The target, UPF0225 protein F9K25_04390 from Pseudomonadota, poses a problem of mixed chemistry. The site combines aromatic and aliphatic side chains with charges of both signs, spread over helices, strands and loops. A binder has to cover the greasy parts without leaving polar groups buried and unpaired.

Target sequence: MNAGSACPCDLGKAYAACCGPYLDHAQRPATAEALMRSRYSGYVLARKDYLLRTWHESTRPGALDLNDAGTVRWLGLKILRTEAGGPDDARGVVEFVARYKVGGKAHRLHETSRFVREGGQWFYLDGA

Starting nanobody: EVQLVESGGGLVQAGGSLRLSCVASGIGYRLSLMAWYRQPPGNERDWVATISTEGTAYADSVKGRFTVSRDNAKNTLYLQMNSLEPEDTATYYCWDGIALIWGQGTLVTVSS

Modelled complex:
Amino acid sequence: MNAGSACPCDLGKAYAACCGPYLDHAQRPATAEALMRSRYSGYVLARKDYLLRTWHESTRPGALDLNDAGTVRWLGLKILRTEAGGPDDARGVVEFVARYKVGGKAHRLHETSRFVREGGQWFYLDGA
Amino acid sequence: EVQLVESGGGLVQAGGSLRLSCVASGIGYRLSLMAWYRQPPGNERDWVATISTEGTAYADSVKGRFTVSRDNAKNTLYLQMNSLEPEDTATYYCWDGIALIWGQGTLVTVSS
């Protein structure tokens, strides 16, 4: 991703000033929302390594298949609400809609995701 | 850990029907974005159908003949395949678009 490109999670922001520090420079998101946005960018940019290391170990998928050819093209993200998830919280909830394209057609994914903070680091838990 | 296991494949005559299942296992797992793909012998994996919280989508080649559905209580994704044609012969794979994992596949052979 070019540093001057729009961030996948928010087309009004430069990638280098939004998700780039988390994906490319080992900085850690301070909030559940920031983690959620960076994980969305991780899906857009096929950063399975980032997705796995920010996934809570209790719910993390098995070994990463680097030869996986699954194709969904992500088109945008809108955060609908957050519940807790601030810099000093232990838990957070983020509700969002992501748009995606498959087979030449656009669709919507509406999900409410849970996050936990452990050792000063936020992790994606699941959507339950 | 999260796993996907497909079943329901087999040999069927042209014009027949099959129902494929994909059972997902794993704690805290949801079926938010799931898809079926297929790989005909000697060919690349092709998209068949997708189901998400907002609806379903189908490849033009299967529209009207195949139906994707899910039963969240059973963590199971289904593909109902009707009016099968020899061109539908393939290994069918279940894919989870959130966990980025594939099942091992189930073979469907449609004979003329």
């Amino acid at each position: 991703m070019n540093a001057g490109s729009a961030c996948p999670c928010d087309l009004g922001k430069a990638y280098a000033a939004c998700c780039g520090p988390y994906l490319d420079h080992a900085q850690r998101p301070a909030t559940a929302e920031a983690l959620m946005r960076s994980r969305y960018s991780g899906y857009v940019l096929a950063r399975k390594d980032y997705l796995l290391r920010t996934w809570h170990e209790s719910t993390r998928p098995g070994a990463l298949d680097l030869n996986d050819a699954g194709t969904v093209r992500w088109l945008g993200l809108k955060i609908l609400r957050t519940e807790a998830g601030g810099p000093d919280d232990a838990r957070g909830v983020v509700e969002f809609v992501a748009r995606y394209k498959v087979g030449g057609k656009a669709h919507r994914l509406h999900e409410t995701s849970r996050f936990v903070r452990e050792g000063g680091q936020w992790f994606y838990l699941d959507g339950a | 850990e999260v796993q996907l296991v497909e079943s329901g494949g087999g040999l069927v005559q042209a014009g027949g029907s099959l129902r494929l299942s994909c059972v997902a296992s794993g704690i805290g797992y949801r079926l938010s974005l799931m898809a079926w793909y297929r790989q005909p012998p000697g060919n690349e994996r092709d998209w068949v159908a997708t189901i998400s919280t907002e609806g379903t989508a189908y490849a033009d080649s299967v529209k009207g003949r195949f139906t994707v559905s899910r039963d969240n209580a059973k963590n199971t994704l289904y593909l109902q395949m009707n009016s099968l044609e020899p061109e539908d012969t393939a290994t069918y794979y279940c894919w989870d678009g959130i966990a980025l994992i594939w099942g091992q596949g189930t073979l469907v052979t449609v004979s003329s």

Residues are numbered sequentially along each chain, not by an antibody scheme. Every structure and every effect on binding here is a computer prediction, not a measurement. Each step mutates the template, meaning the best nanobody so far, and is compared with it.

## Step 1: position 100

Does mutating leucine 100 to glycine compromise binding?

Result: Yes, predicted binding falls sharply, and the template stays. In CDR3, the third binding loop, Leu100 rests against the target's Tyr43 and Lys48. Glycine removes that hydrophobic side chain and probably loosens the loop. The variant cannot be placed reliably on the target.

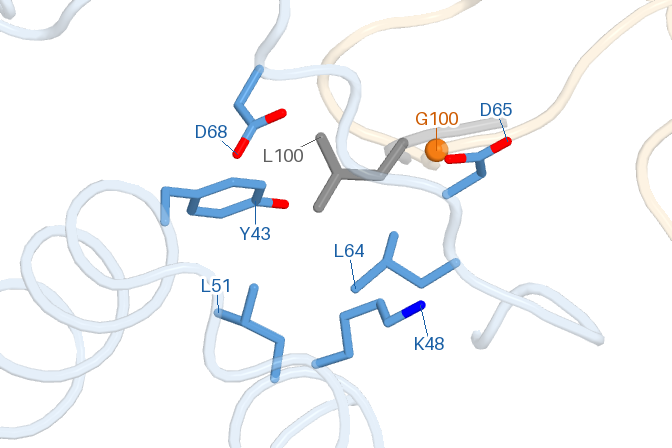
Leucine 100 to glycine near target Tyr43 and Lys48, with the old side chain gray, the new residue orange and target residues blue. Throughout, dashed lines are the polar contacts of just the one model drawn; the text goes by what most predictions agree on, which may be fewer bonds.

## Step 2: position 97

Is glycine 97 to arginine worth pursuing?

Result: No, it is predicted to bind far worse. Gly97, in CDR3, only grazes the target's Tyr43. With arginine, no dependable binding arrangement emerges, so there are no new contacts to interpret. A long, charged side chain may be hard to accommodate here.

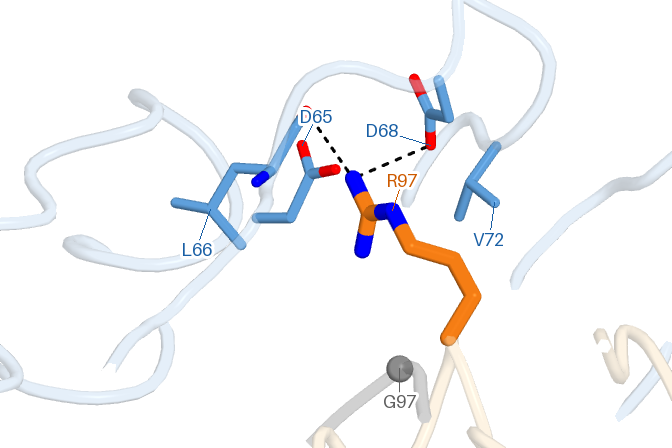
Glycine 97 to arginine, with target Asp65, Leu66, Asp68 and Val72.

## Step 3: position 97

What is the binding outcome of glycine 97 to tyrosine?

Result: A predicted improvement, and this becomes the template. Where glycine offered almost nothing, the ring lies along the target's Gly70, Thr71 and Val72, plausibly a good surface for a flat side chain. Binder Trp95 trades its Val72 contact for a hydrogen bond to the Gly70 backbone, and binder Trp102 gains one to target Asp65.

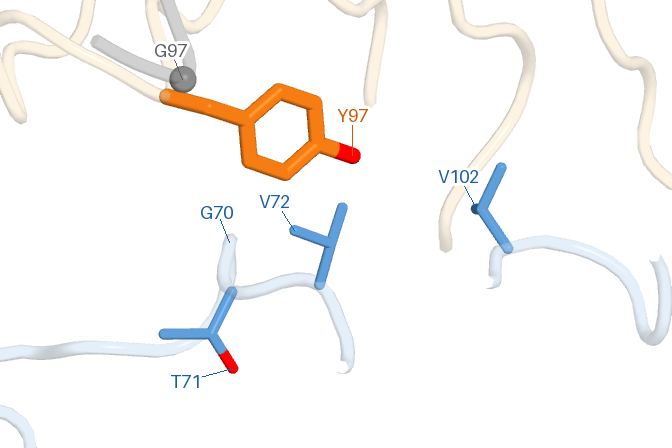
Glycine 97 to tyrosine beside target Gly70, Thr71 and Val72.

## Step 4: position 52

Does serine 52 to aspartate make the binder stick better?

Result: No, modelled binding gets worse. Ser52, in CDR2, hydrogen-bonds to the backbone of target Arg108. Aspartate instead touches and hydrogen-bonds to target Tyr100. Unlike serine, a charged aspartate cannot donate a hydrogen bond, and the new partner apparently does not make up for the old.

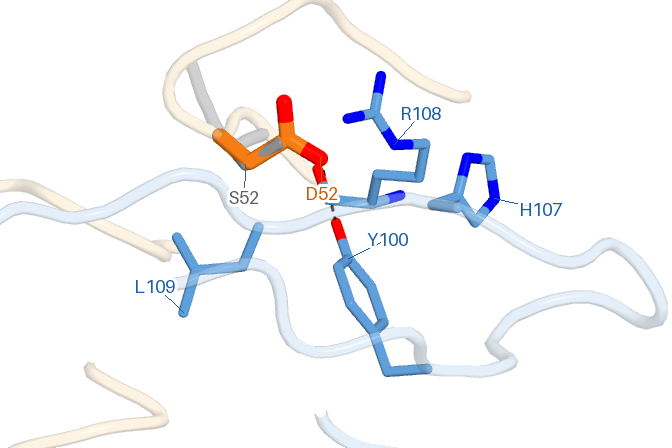
Serine 52 to aspartate, with target Tyr100 and Arg108.

## Step 5: positions 30, 32, 57 and 97

Is binding compromised by combining arginine 30 to tryptophan, serine 32 to glycine, alanine 57 to serine and tyrosine 97 to isoleucine?

Result: Yes, it is predicted to weaken. In CDR1, Trp30 lies against the target but gives up arginine's salt bridge to target Asp126, while Gly32 loses serine's hydrogen bond to target Glu111. Ser57 remains peripheral, and Ile97 keeps only Val72 of tyrosine's partners. Binder Asp60 gains a salt bridge to target Lys105, evidently too little compensation. No single mutation can be blamed.

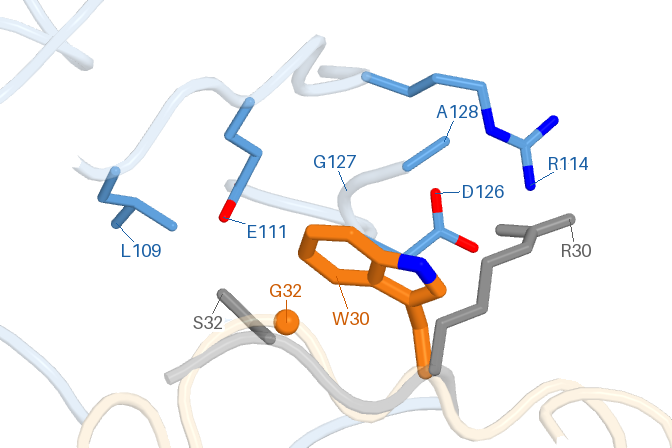
Arginine 30 to tryptophan and serine 32 to glycine, near target Glu111, Asp126 and Gly127.

## Step 6: positions 54, 97, 98 and 100

Is a variant with glutamate 54 to aspartate, tyrosine 97 to phenylalanine, isoleucine 98 to phenylalanine and leucine 100 to alanine worth pursuing?

Result: No, computed binding is much worse. Asp54 forms a salt bridge with target Arg108, and Phe98 exchanges target Trp74 for Tyr43 and Leu109. But Phe97 loses target Gly70 and Thr71, Ala100 leaves Tyr43 for Leu64, and binder Ser32 and Trp95 lose their hydrogen bonds. The losses seem to dominate, though their shares cannot be separated.

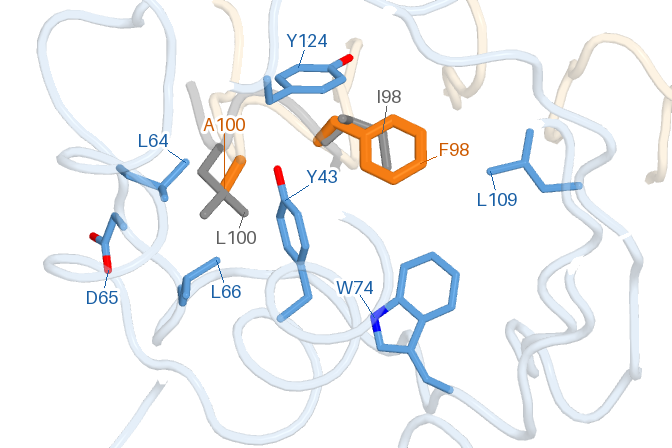
Isoleucine 98 to phenylalanine and leucine 100 to alanine, with target Tyr43, Leu64, Trp74 and Leu109.

## Step 7: position 97

What does tyrosine 97 to tryptophan do to binding?

Result: A predicted reduction. The larger ring touches target Ala69 and Val72 but leaves Gly70 and Thr71. Binder Trp95 and Trp102 lose their hold on Gly70 too, suggesting that the extra bulk disturbs the way the whole cluster meets this loop.

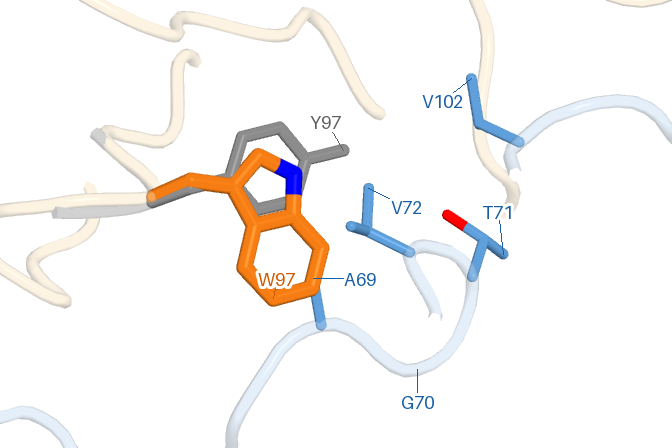
Tyrosine 97 to tryptophan beside target Ala69, Gly70, Thr71 and Val72.

## Step 8: position 52

Does serine 52 to alanine help the binder stick?

Result: No, binding is expected to worsen. Alanine touches target Tyr100 but has no hydroxyl to bond with the Arg108 backbone. Both lone replacements of Ser52 lose that bond and fare worse, which suggests it matters in this template.

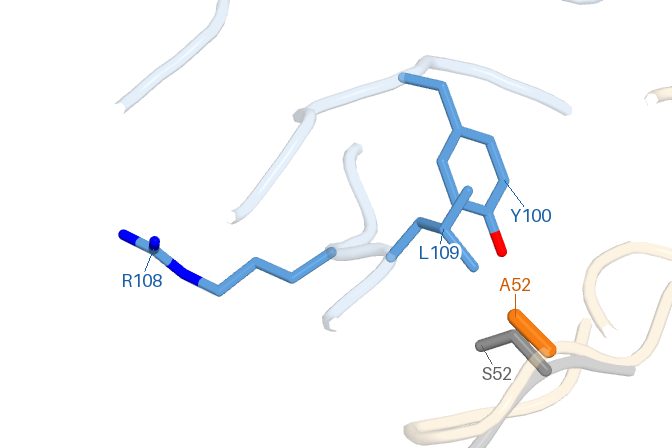
Serine 52 to alanine, with target Tyr100, Arg108 and Leu109.

## Step 9: positions 28, 30, 50 and 99

Do glycine 28 to aspartate, arginine 30 to serine, threonine 50 to lysine and alanine 99 to leucine together compromise binding?

Result: Yes, severely, according to the prediction. No trustworthy complex emerges, so explanations are tentative. Asp28 could put negative charge near target Asp126 just as Arg30's salt bridge to it disappears. Lys50 brings a charge where threonine met hydrophobic target Val102, and Leu99 adds bulk near target Trp55 and Pro61.

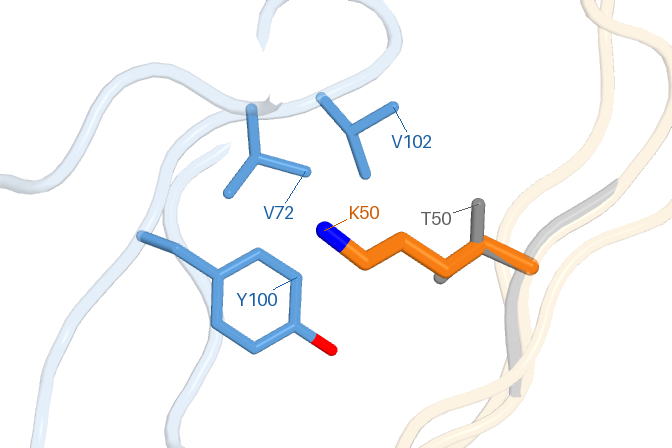
Threonine 50 to lysine, laid onto the template's pose, with target Val72, Tyr100 and Val102.

## Step 10: position 53

Is threonine 53 to valine worth pursuing?

Result: No, modelled binding is weaker. Thr53, in CDR2, only brushes target His110, and valine makes no consistent contact. The shapes are similar, so the missing hydroxyl may matter, but such faint contacts explain little.

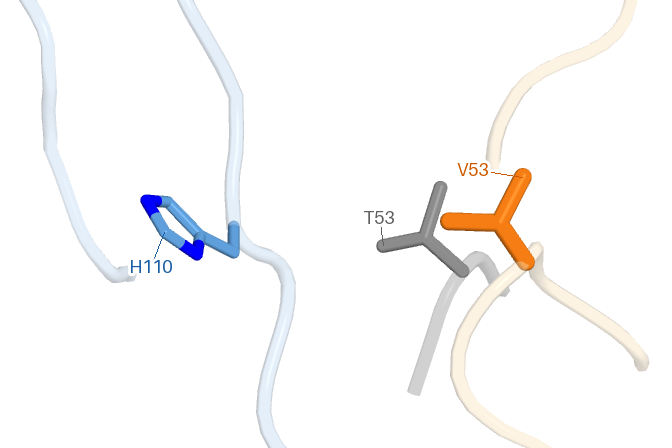
Threonine 53 to valine near target His110.

## Step 11: position 28

What is the binding outcome of glycine 28 to serine?

Result: A computed reduction. Both residues just skim target Asp126, and binder Arg30 even gains contact with target Gly127. The contacts do not explain the decline; CDR1 may need glycine's backbone freedom.

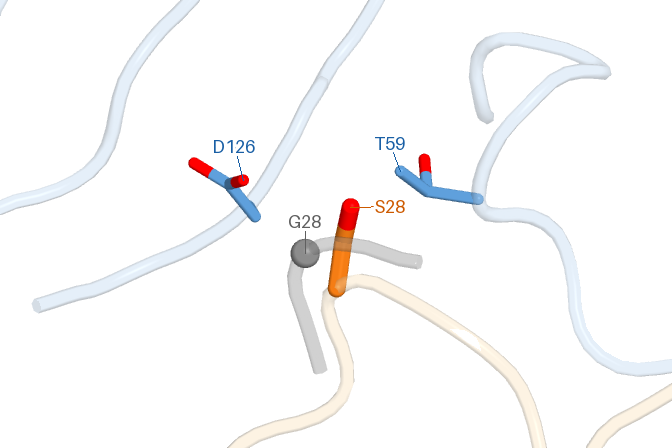
Glycine 28 to serine, with target Thr59 and Asp126.

## Step 12: position 27

Does isoleucine 27 to lysine make the binder stick better?

Result: No, predicted binding stays roughly where it was, so the template is kept. Either side chain makes only glancing contact with target Ser58 and Thr59, consistent with a tolerant spot at the rim. Binder Trp102 loses its hydrogen bond to target Asp65 without evident cost.

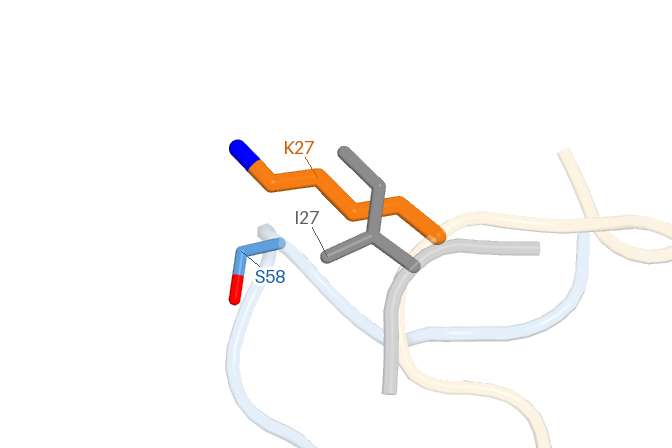
Isoleucine 27 to lysine near target Ser58.

## Step 13: position 57

Does alanine 57 to lysine compromise binding?

Result: Yes, the predicted loss is large. Ala57, in CDR2, lightly touches target Val102 and His107. Lysine leans on His107, while binder Tyr97 loses target Gly70 and Thr71. Its length, or its charge near target Lys105, may shift the nanobody.

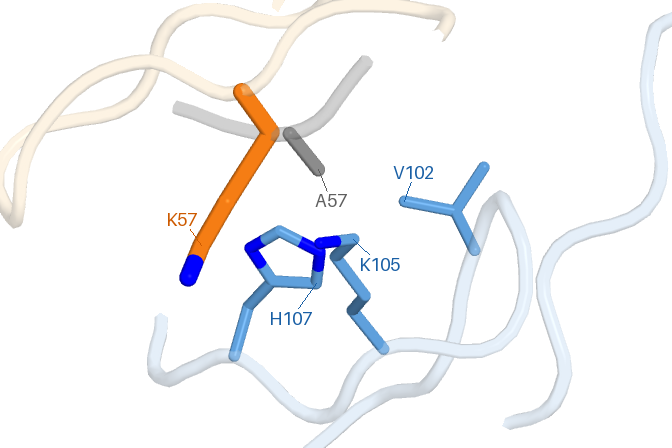
Alanine 57 to lysine, with target Val102, Lys105 and His107.

## Step 14: positions 52, 55, 98 and 99

Is a variant with serine 52 to aspartate, glycine 55 to aspartate, isoleucine 98 to leucine and alanine 99 to arginine worth pursuing?

Result: Yes, it is predicted to bind better, and all four mutations enter the template. Asp52 again swaps the target's Arg108 backbone for Tyr100, and Asp55 hydrogen-bonds to target His107, where glycine had no lasting contact. Leu98 keeps target Trp74 and adds side-chain contact with Tyr43 and Leu109. Arg99 settles against target Trp55 and Pro61, which alanine scarcely reached.

Asp52 was unfavorable alone, so its companions probably outweigh its cost or change its surroundings. None can be credited individually.

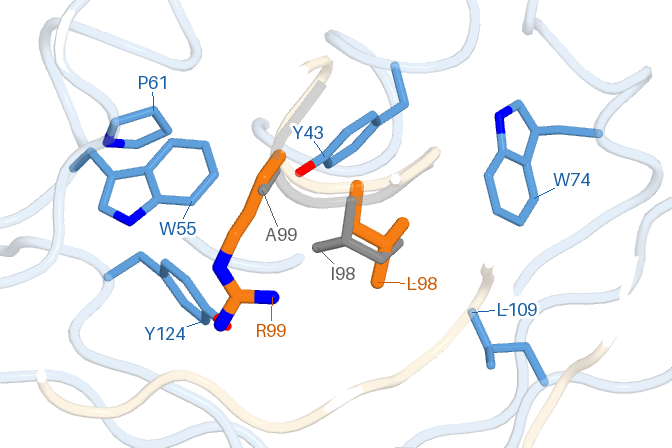
Isoleucine 98 to leucine and alanine 99 to arginine, with target Tyr43, Trp55, Pro61, Trp74 and Leu109.

## Step 15: position 100

What is the binding outcome of leucine 100 to proline?

Result: A large predicted reduction. Proline keeps contact with target Leu64 and the backbone hydrogen bond with Asp65, and adds Leu66, but loses Lys48. Binder Val2 also lets go of target Pro61, and binder Tyr37 of Ala69. Like glycine, proline lacks leucine's reach and probably alters the loop's shape.

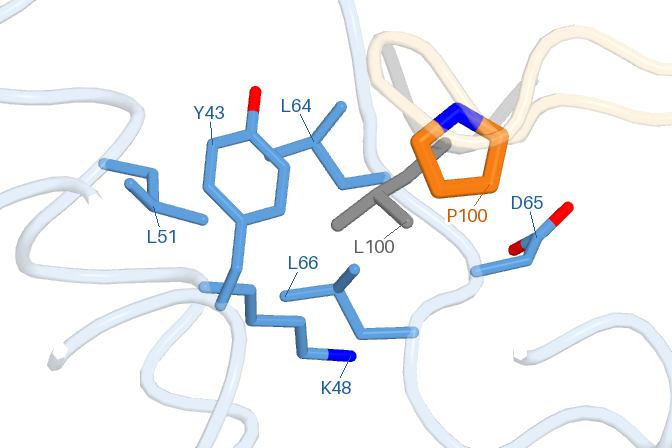
Leucine 100 to proline, with target Lys48, Leu64, Asp65 and Leu66.

## Step 16: positions 50, 52, 56 and 99

Do threonine 50 to glycine, aspartate 52 to leucine, threonine 56 to valine and arginine 99 to asparagine make the binder stick better?

Result: No, modelled binding is far worse. Gly50 abandons target Val102, and binder Trp47 loses Val102 and Gly103. Leu52 reaches target Val102 and His107, bonding to Tyr100 through backbone instead. Val56 drops a faint contact with His107, and Asn99 keeps target Trp55 but not Pro61. Disrupted packing around Val102 is one plausible cause among several.

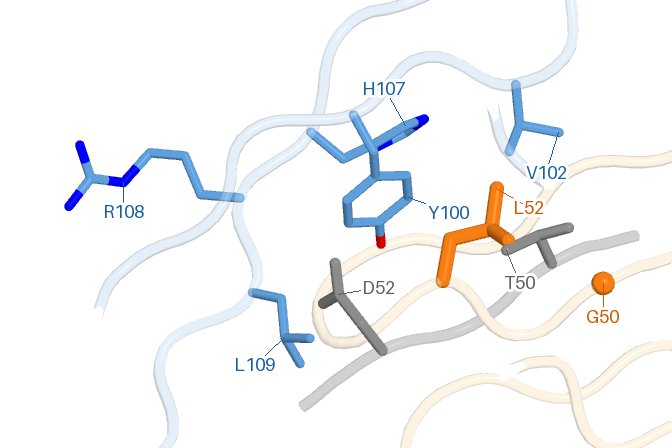
Aspartate 52 to leucine and threonine 50 to glycine, with target Tyr100, Val102 and His107.

## Step 17: position 98

Does leucine 98 to tryptophan compromise binding?

Result: It doesn't; it strengthens predicted binding and becomes the template. Tryptophan keeps the backbone hydrogen bond to target Tyr43 and the contacts with Tyr43, Trp74 and Leu109. It also reaches target Phe96 and hydrogen-bonds to Glu111. The indole ring seems to fill a hydrophobic pocket while offering its NH to the acid at the edge.

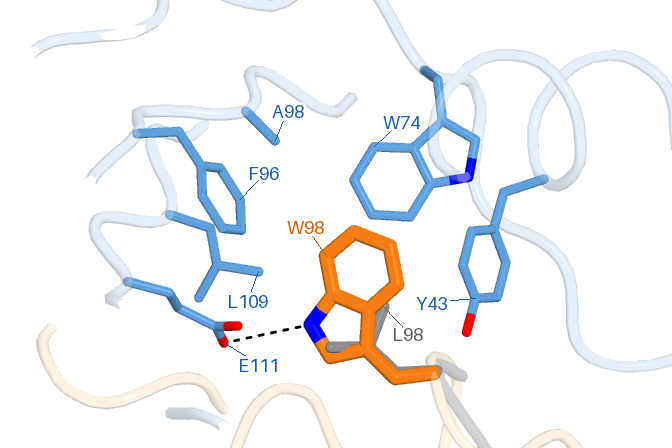
Leucine 98 to tryptophan among target Tyr43, Trp74, Phe96, Leu109 and Glu111.

## The best design

This last template is the best overall and is predicted to bind far better than the start, with a confidently modelled interface. It carries Asp52, Asp55, Tyr97, Trp98 and Arg99.

Final sequence: EVQLVESGGGLVQAGGSLRLSCVASGIGYRLSLMAWYRQPPGNERDWVATIDTEDTAYADSVKGRFTVSRDNAKNTLYLQMNSLEPEDTATYYCWDYWRLIWGQGTLVTVSS

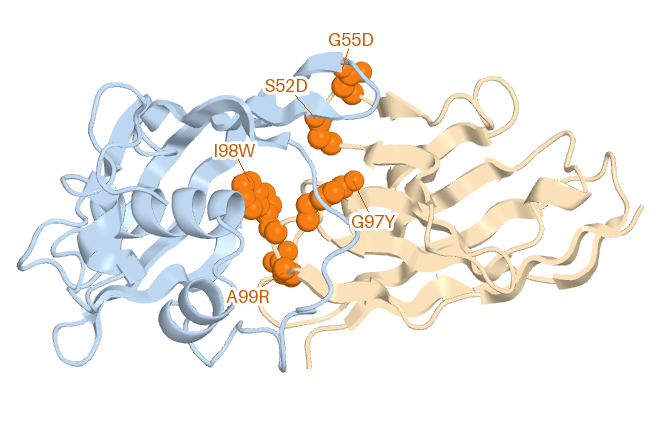
The final complex, with the target pale blue, the binder pale orange and side chains that differ from the start as orange spheres.

## What this target wants

The predictions favor an interface centered on CDR3, with each side chain matched to its patch. Binder position 97 prefers tyrosine along the target's Gly70 to Val72 loop, supported by binder Trp95 and Trp102. Position 98 prefers tryptophan, which combines packing against target Tyr43, Trp74, Phe96 and Leu109 with a hydrogen bond to Glu111. Position 100 favors leucine against target Tyr43, Lys48 and Leu64. Arginine at 99 fits beside target Trp55 and Pro61, though it is never tested alone.

Around this core, the best design keeps binder Leu33, Trp47 and Thr50 against the target's Trp74, Tyr100 and Val102 surface. Small polar side chains supply hydrogen bonds: binder Ser32 to target Glu111, Asp52 to Tyr100 and Asp55 to His107, with the aspartates favored only as part of a group of mutations.

The predictions argue against glycine or proline at binder position 100, arginine or tryptophan at 97, lysine at 57, and lone changes that remove Ser52's hydroxyl. Binder Gly28 and Thr53 also seem best left alone, despite how little of the target they touch.